A histidine near the start of a helix marks this site on the DnaB-like N-terminal domain of a Mycoplasmatota protein. Beside it lies a largely helical surface of aliphatic and acidic side chains. The binder is a 117-residue nanobody, and both chains are numbered sequentially, without an antibody numbering scheme. All structures and binding effects described here are computed, and none is measured.

Target sequence: MAKVLPYHREAEQSVLGIIFLDPKEIVSVIDQLNQEDFFEQGHGLIFSAMKDLFQENLKIDYASVAARLEQTQNLERAGGKKYLFQLA

Starting nanobody: QVQLQESGGGLVQAGGSLRLSCKASGITGDPRYLTWYRQAPGKERELVALIIGGRAILTVDSVKGRFTISRDNVQNTVYLEMNNLKPEDTAVYYCNAFFEVDLRDYWGQGTQVTVSS

The predicted pose of the binder on its target:
């Protein structure tokens, strides 16, 4: 039975939410954070998708992140569309 | 048993400065995360600043340039230096440490910061 530990998820959710709210914020963390810095693998995958979009000069929002995760076959591992929408 | 104790809160005039401290005791390893959160009356608790492992430092946009998180590994203390304080910074500030080895979050009891206009 899986347990959810809300506090370590809260910090990771906050970081991702900040980037969704203001995508320019990824500039301040892109060199300091890596996928492996996220304890939850799904959060790491979301961040990696955001980083890829940024490096490709593409818009970062719910739709583009969802599409990138789908393209890399990671959407379900990242928590699915519903969870991704809740973070955004 | 890990215990966290915040200190350094209080009443300060707008434009002033405070330094919050979070002293950790009972630790036997390095935390995965060290975080400052705050919660203002009637609002959700929000992340203010974060140290991941021993490196990455993140501060949220609303306090960027005004707040600085730091760590003293010798004294096992995390600091939040708060400059150019504004009334909207009024909140209870909490420190948090997450340890990967036991999958536990540890929280302090919080320290009140009140910024008067």
């Amino acid at each position: 039975m899986a347990k959810v530990l809300p506090y370590h998820r809260e910090a990771e959710q906050s970081v991702l939410g900040i980037i969704f709210l203001d995508p320019k914020e990824i500039v301040s963390v892109i060199d300091q954070l890596n996928q492996e810095d996220f304890f939850e693998q799904g959060h790491g995958l979301i961040f990696s998708a955001m980083k890829d979009l940024f490096q490709e000069n593409l818009k970062i929002d719910y739709a583009s992140v969802a599409a990138r995760l789908e393209q890399t076959q990671n959407l379900e591992r990242a928590g699915g569309k519903k969870y991704l929408f809740q973070l955004a | 048993q890990v215990q966290l104790q915040e200190s350094g809160g209080g009443l300060v005039q707008a434009g002033g400065s405070l330094r919050l401290s979070c002293k950790a005791s009972g630790i036997t390893g390095d935390p995965r995360y060290l975080t400052w959160y705050r919660q203002a009356p009637g609002k959700e608790r929000e992340l203010v600043a974060l140290i991941i492992g021993g490196r990455a430092i993140l501060t949220v946009d609303s306090v960027k340039g005004r707040f600085t998180i730091s760590r003293d590994n010798v004294q096992n203390t995390v600091y939040l230096e708060m400059n150019n304080l504004k009334p909207e910074d009024t909140a209870v500030y909490y420190c948090n440490a997450f340890f990967e080895v036991d999958l536990r979050d540890y929280w302090g009891q919080g320290t009140q910061v009140t910024v008067s206009s």

In the starting model, the nanobody's CDR1 hydrogen-bonds to the target backbone around D37. CDR2 lies against target V15, V29, Q32 and L33, CDR3 meets target Y7, H8 and F39, and framework residues cover target E10, A11, S14 and I18. Each mutant is built from and compared with the incumbent, the best design so far, which is initially the starting nanobody.

## Mutant 1: F98L

F98L in CDR3 is predicted to impair binding. The phenylalanine rests against target H8 and F39, whereas the leucine mutant has no reliable placement on the target. Leucine may fill this space less well in the starting arrangement.

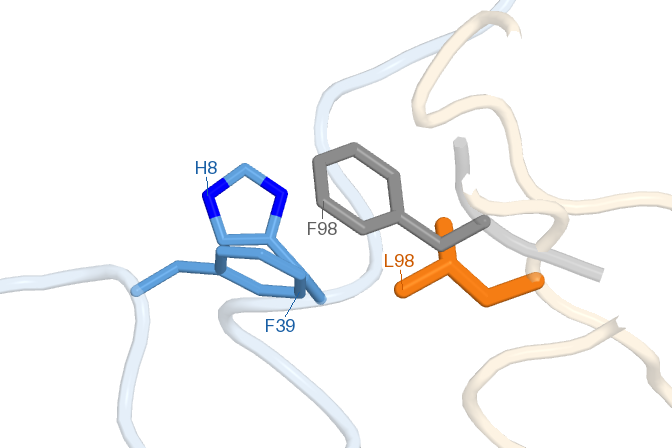
F98L beside target H8 and F39, with the old side chain gray, the new one orange and target residues blue. Only one of the repeated predictions is pictured each time, with dashes for its possible hydrogen bonds; the discussion ignores those that don't recur across predictions.

## Mutant 2: Y33R

With Y33R in CDR1, predicted affinity falls. The tyrosine contacts target H8 and E12 and hydrogen-bonds to E12 and the backbone of D37 and F39. The mutant's pose is uncertain, suggesting that arginine cannot replace the ring and hydroxyl despite the nearby acids.

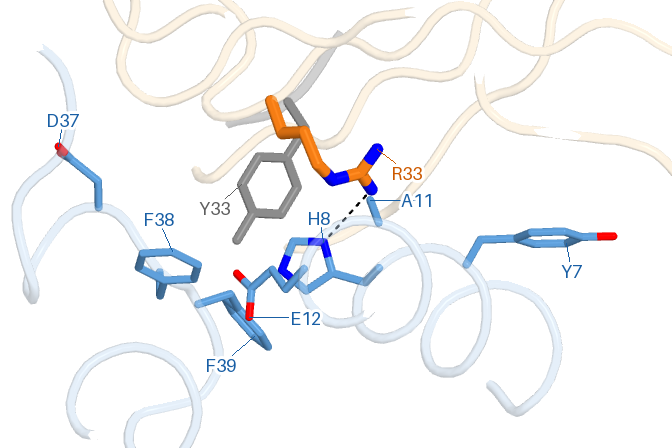
Y33R with target H8, E12, D37 and F39.

## Mutant 3: R55W, A56V, N96L

Together, R55W, A56V and N96L are predicted to diminish binding, and no dependable complex emerges. In CDR2, R55 grazes target Q32 and A56 sits against it, while N96 in CDR3 has no lasting contact. Added bulk near Q32 is a possible cause, but no mutation is isolated.

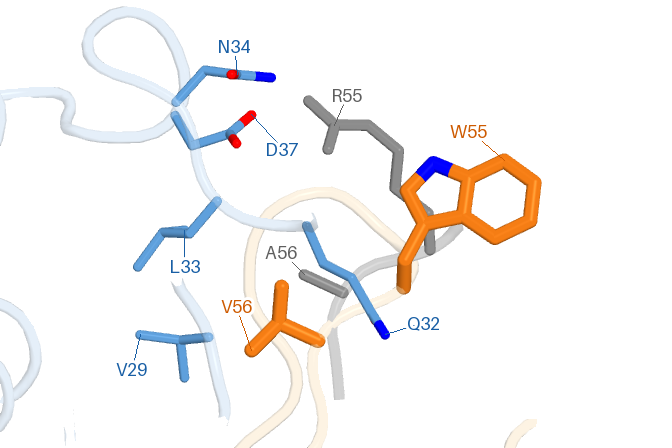
R55W and A56V near target V29, Q32 and L33.

## Mutant 4: R32H, A56Q, D105S

The combination of R32H, A56Q and D105S is predicted to be harmful. R32 hydrogen-bonds to the backbone of target E36 and D37, A56 touches target Q32, and D105 contacts target Y7 and the H8 backbone. All three CDRs change at once, so the resulting uncertain pose cannot be traced to one.

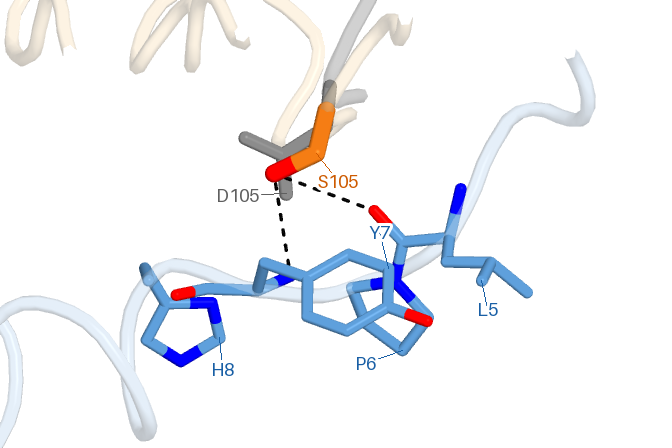
D105S beside target Y7 and H8.

## Mutant 5: R104E

For R104E in CDR3, predicted binding is reduced. The arginine has no persistent target contact, yet the charge reversal leaves the nanobody without a well-defined position. The contacts do not explain this result.

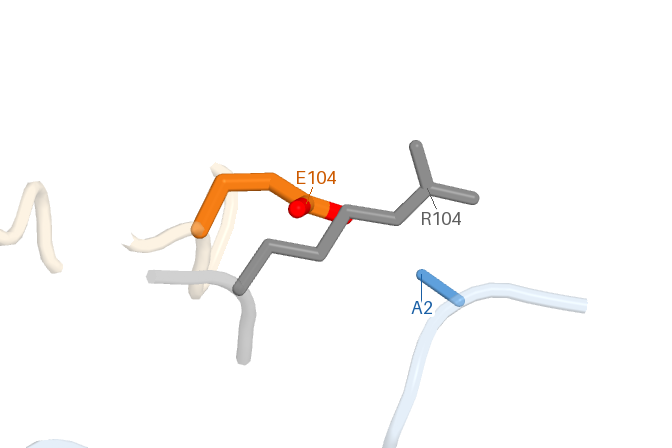
R104E with target A2.

## Mutant 6: I57V, F98G, D105E

I57V, F98G and D105E are jointly predicted to impair binding, with no trustworthy pose. I57 only brushes target Q32. Glycine removes the ring that meets target H8 and F39, and glutamate lengthens the side chain beside target Y7, so the CDR3 changes are the likelier causes.

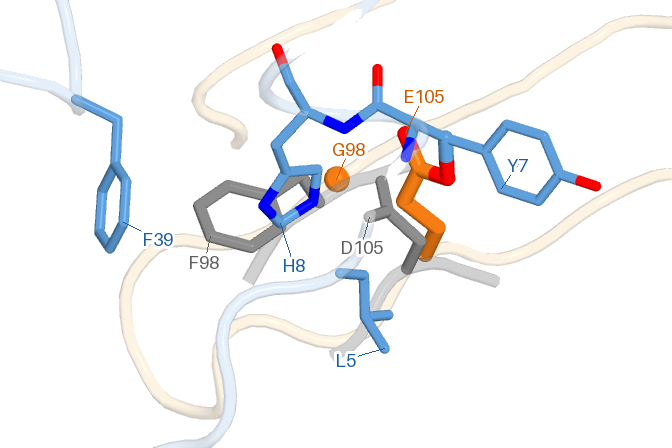
F98G and D105E near target Y7, H8 and F39.

## Mutant 7: E100D

E100D in CDR3 is predicted to be harmless, with no clear gain. The shorter acid loses contact with target F39, while nanobody D105 gains a hydrogen bond to the backbone of target Y7. The lost contact appears dispensable or compensated. The starting design remains the incumbent.

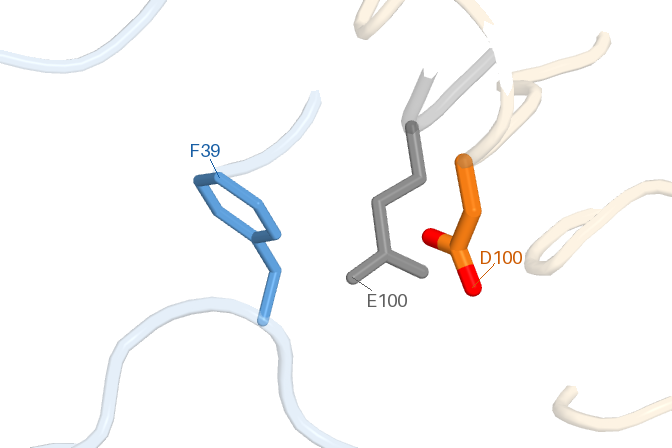
E100D beside target F39.

## Mutant 8: R32G

R32G is predicted to diminish binding. The arginine hydrogen-bonds to the backbone of target E36 and D37, and the glycine mutant cannot be placed with confidence. Losing the side chain probably removes an anchor and may also loosen CDR1.

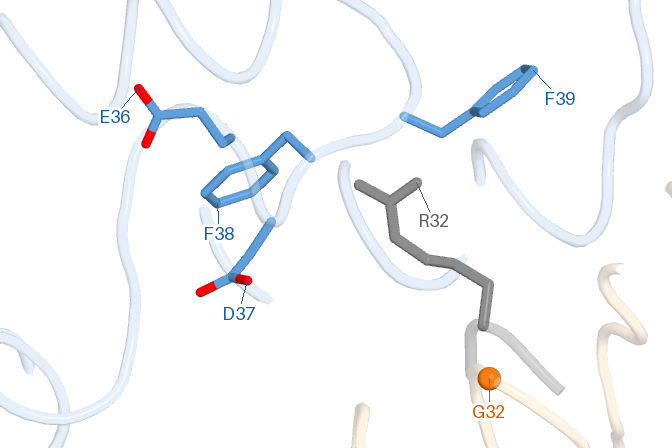
R32G near target E36, D37 and F39, with the mutant laid onto the earlier pose.

## Mutant 9: Y33R, F98W, D105Y

Predicted affinity falls with Y33R, F98W and D105Y, and the binding mode is unresolved. All three original residues contact target H8, where the larger aromatics may cause crowding. However, Y33R is unfavorable alone and could account for the result.

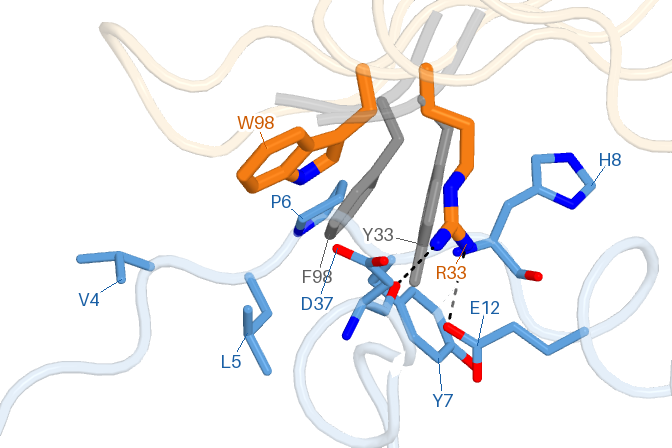
Y33R and F98W with target Y7, H8, E12 and D37.

## Mutant 10: G53R, F98I, R104E

G53R, F98I and R104E together are predicted to boost binding greatly, and all three enter the new incumbent. Where G53 in CDR2 has no stable contact, arginine forms a salt bridge with target D37 and a hydrogen bond to the Q32 backbone. I98 keeps contact with target H8 but not F39, and E104 grazes H8.

The pose shifts. Nanobody R32 gains a salt bridge to target D37 and loses its bond to the E36 backbone. Nanobody I52 reaches target V29, R55 settles against target Q32, and Y33 releases target E12. Pairing arginines with D37 plausibly drives the gain, especially as R104E alone is unfavorable, but G53R is not tested separately.

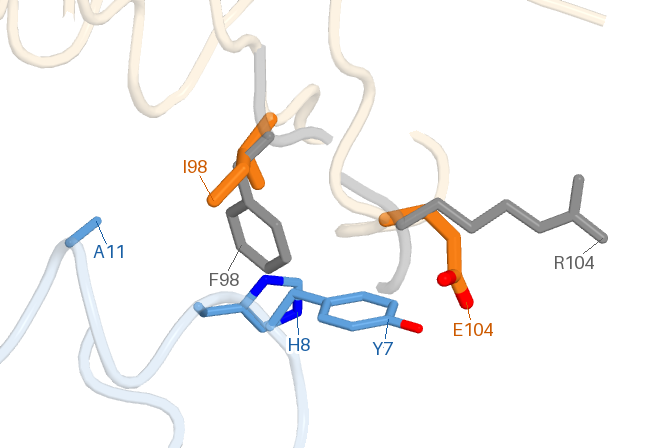
F98I and R104E near target Y7, H8 and A11, with the old binder laid onto the new pose.

## Mutant 11: I52L, L58F, L103T

With I52L, L58F and L103T, predicted binding is reduced. L52 keeps target L33 but loses V29. F58 retains target V15, I18 and V29, exchanging E25 for I19 and L33, and T103 lacks the backbone hydrogen bond from L103 to target H8.

The nanobody moves, restoring Y33's contact with target E12 but breaking the R32 salt bridge to target D37 and the R53 bond to target Q32. Wider hydrophobic contact apparently fails to offset these losses.

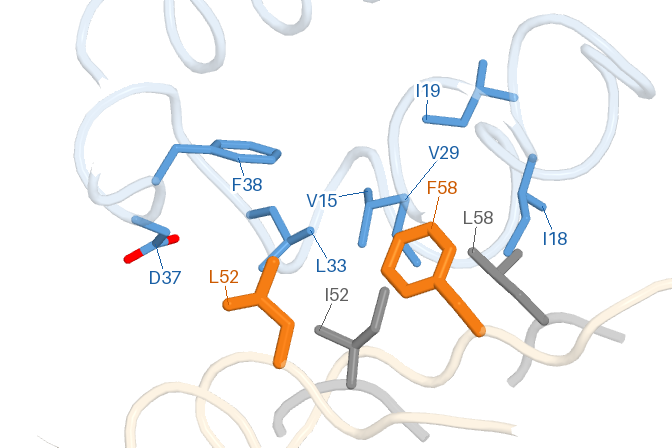
I52L and L58F with target V15, I18, I19, V29 and L33.

## Mutant 12: L50I, I52L, A56L

L50I, I52L and A56L are predicted to impair binding severely, leaving no credible pose. In the incumbent, L50 skims target V15 and I18, I52 lies against V29 and L33, and A56 against S28 and Q32. The mutations preserve hydrophobicity, which suggests that size and branching matter here.

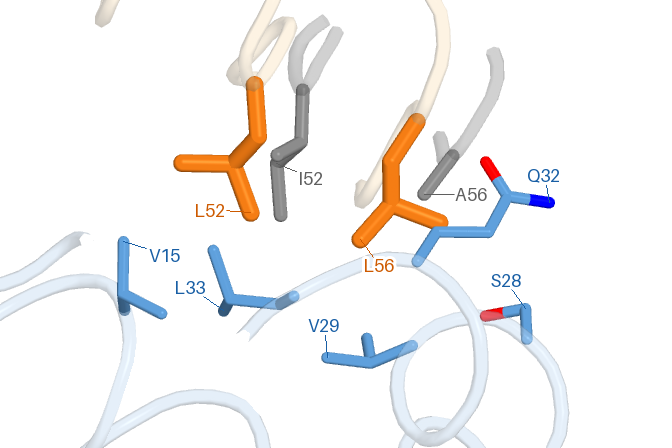
I52L and A56L near target S28, V29, Q32 and L33.

## Mutant 13: L103E

Predicted affinity falls sharply with L103E in CDR3. The backbone hydrogen bond to target H8 gives way to a marginal contact, and nanobody R32 loses its salt bridge to target D37. New contacts from nanobody R32, Y33 and A56 to target F39, E12 and V29, respectively, seem not to compensate in this background.

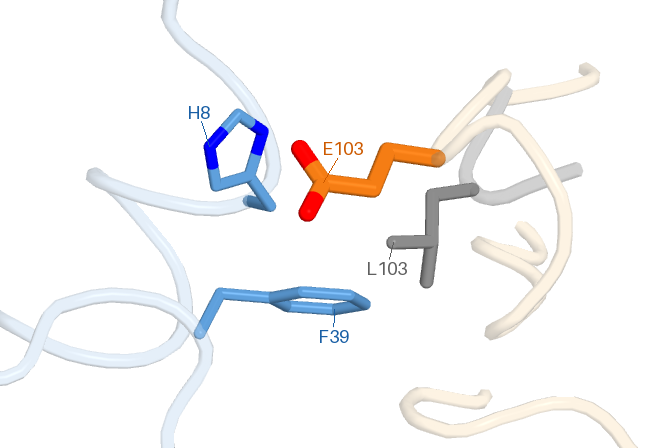
L103E beside target H8 and F39, with the old binder laid onto the new pose.

## Mutant 14: R32S, I52R, D105Q

R32S, I52R and D105Q are predicted to be very harmful, and the pose becomes indeterminate. Serine cannot form the salt bridge to target D37, arginine brings charge to the site against target V29 and L33, and glutamine alters the contact with target Y7. Either of the first two could plausibly disrupt the interface.

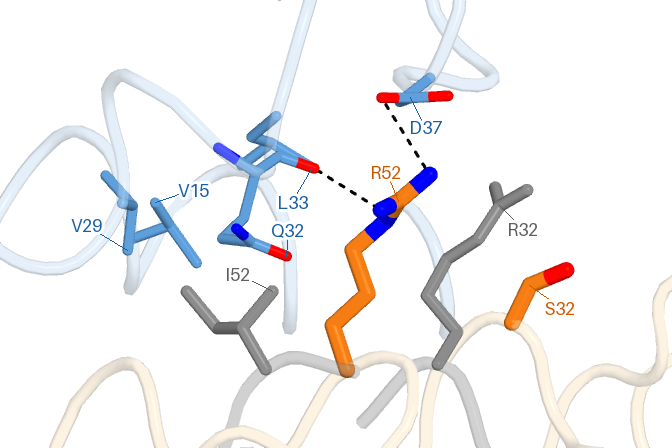
R32S and I52R with target V29, L33 and D37.

## Mutant 15: I57N

I57N in CDR2 is predicted to improve binding and is carried forward. The isoleucine only brushes target E25 and S28, and the asparagine makes no lasting contact. Nanobody I52, however, gains contacts with target V15 and Q32. The benefit is probably indirect, through a better seating of CDR2.

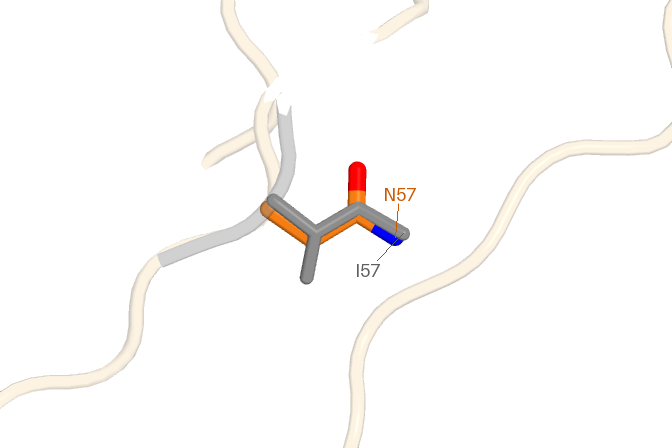
I57N, with no target residue close enough to be drawn.

## Mutant 16: L103E

When L103E is made in the N57 background, predicted binding is essentially unchanged, and the incumbent stands. Here L103 only skims target L5 and H8, and glutamate likewise skims H8. Unlike in mutant 13, there is no backbone hydrogen bond to lose, which may explain the tolerance.

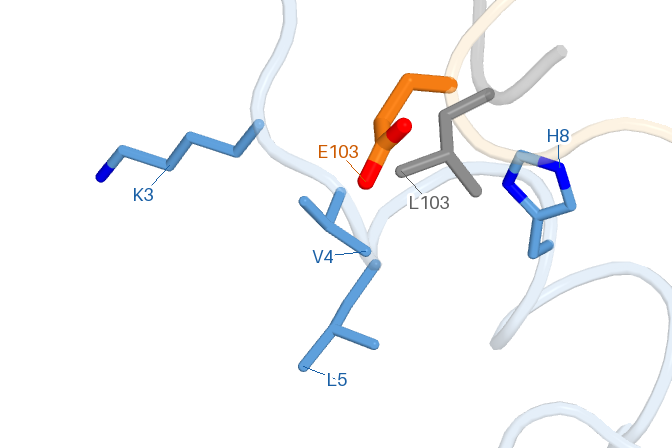
L103E near target K3, L5 and H8.

## Mutant 17: E100D, V101E, L103E

With E100D, V101E and L103E, predicted affinity rises, and all three join the incumbent. Position 100 goes from no stable contact to lying near the like-charged target D37, position 101 still makes none, and position 103 still grazes target L5 and H8. In CDR2, R53 gains contact with target Q32 and A56 with target V29. The mutated residues' own contacts do not explain the gain, and none can be credited alone.

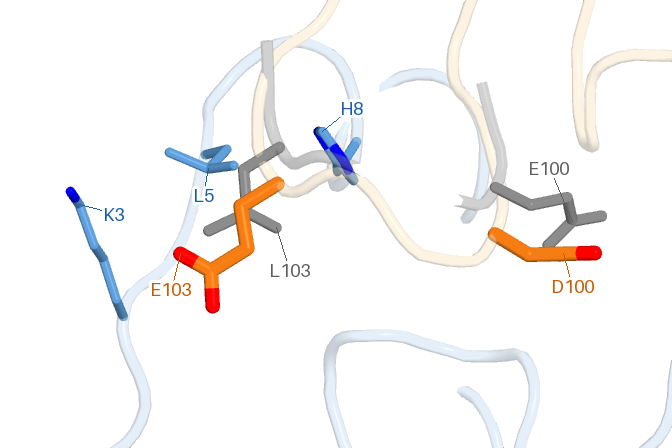
E100D and L103E with target K3, L5 and H8.

## Mutant 18: L58N, I98M, D105R

L58N, I98M and D105R are predicted to diminish binding greatly, with no reliable complex. L58 covers target V15, I18, E25 and V29, I98 contacts target H8, and D105 lightly touches target Y7. Placing a polar amide on the mostly hydrophobic patch is a likely cause, although it is not isolated.

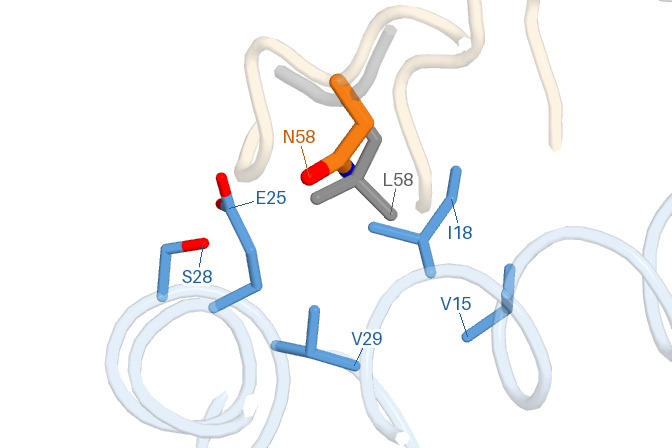
L58N near target V15, I18, E25 and V29, with the mutant laid onto the earlier pose.

## What the predictions favor

The best design is mutant 17, carrying G53R, I57N, F98I, E100D, V101E, L103E and R104E. Its modelled interface is confident, and its predicted binding is far better than that of the starting nanobody.

Final nanobody: QVQLQESGGGLVQAGGSLRLSCKASGITGDPRYLTWYRQAPGKERELVALIIRGRANLTVDSVKGRFTISRDNVQNTVYLEMNNLKPEDTAVYYCNAIFDEDEEDYWGQGTQVTVSS

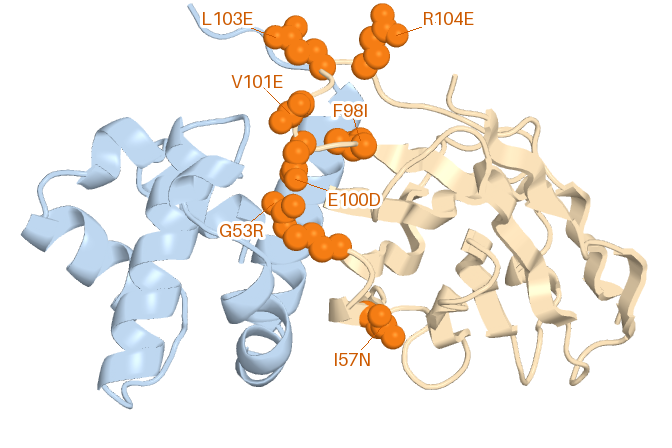
The final complex, with the target pale blue, the binder pale orange and side chains that differ from the start as orange spheres.

The predictions favor arginines at nanobody positions 32 and 53. In the final model, R32 hydrogen-bonds to the backbone of target D37, while R53 forms a salt bridge with D37 and bonds to the Q32 backbone. Framework K64 pairs with target D22 and E25.

The target's hydrophobic patch of V15, I18, V29 and L33 suits the nanobody's aliphatic I52 and L58, with a small A56 alongside. Nanobody Y33 covers target A11 and L33, I98 meets target H8, and framework Y37, L47 and W107 cover target Y7, E10 and S14. At the margins, the models favor a polar residue at 57 and accept an acidic CDR3, although the effects of L103E and R104E vary with the accompanying mutations.

The predictions argue against removing R32 or putting arginine at 33. Less certainly, because the evidence comes from combined mutations, they disfavor enlarging A56 and placing charged, polar or differently shaped side chains at 52 and 58.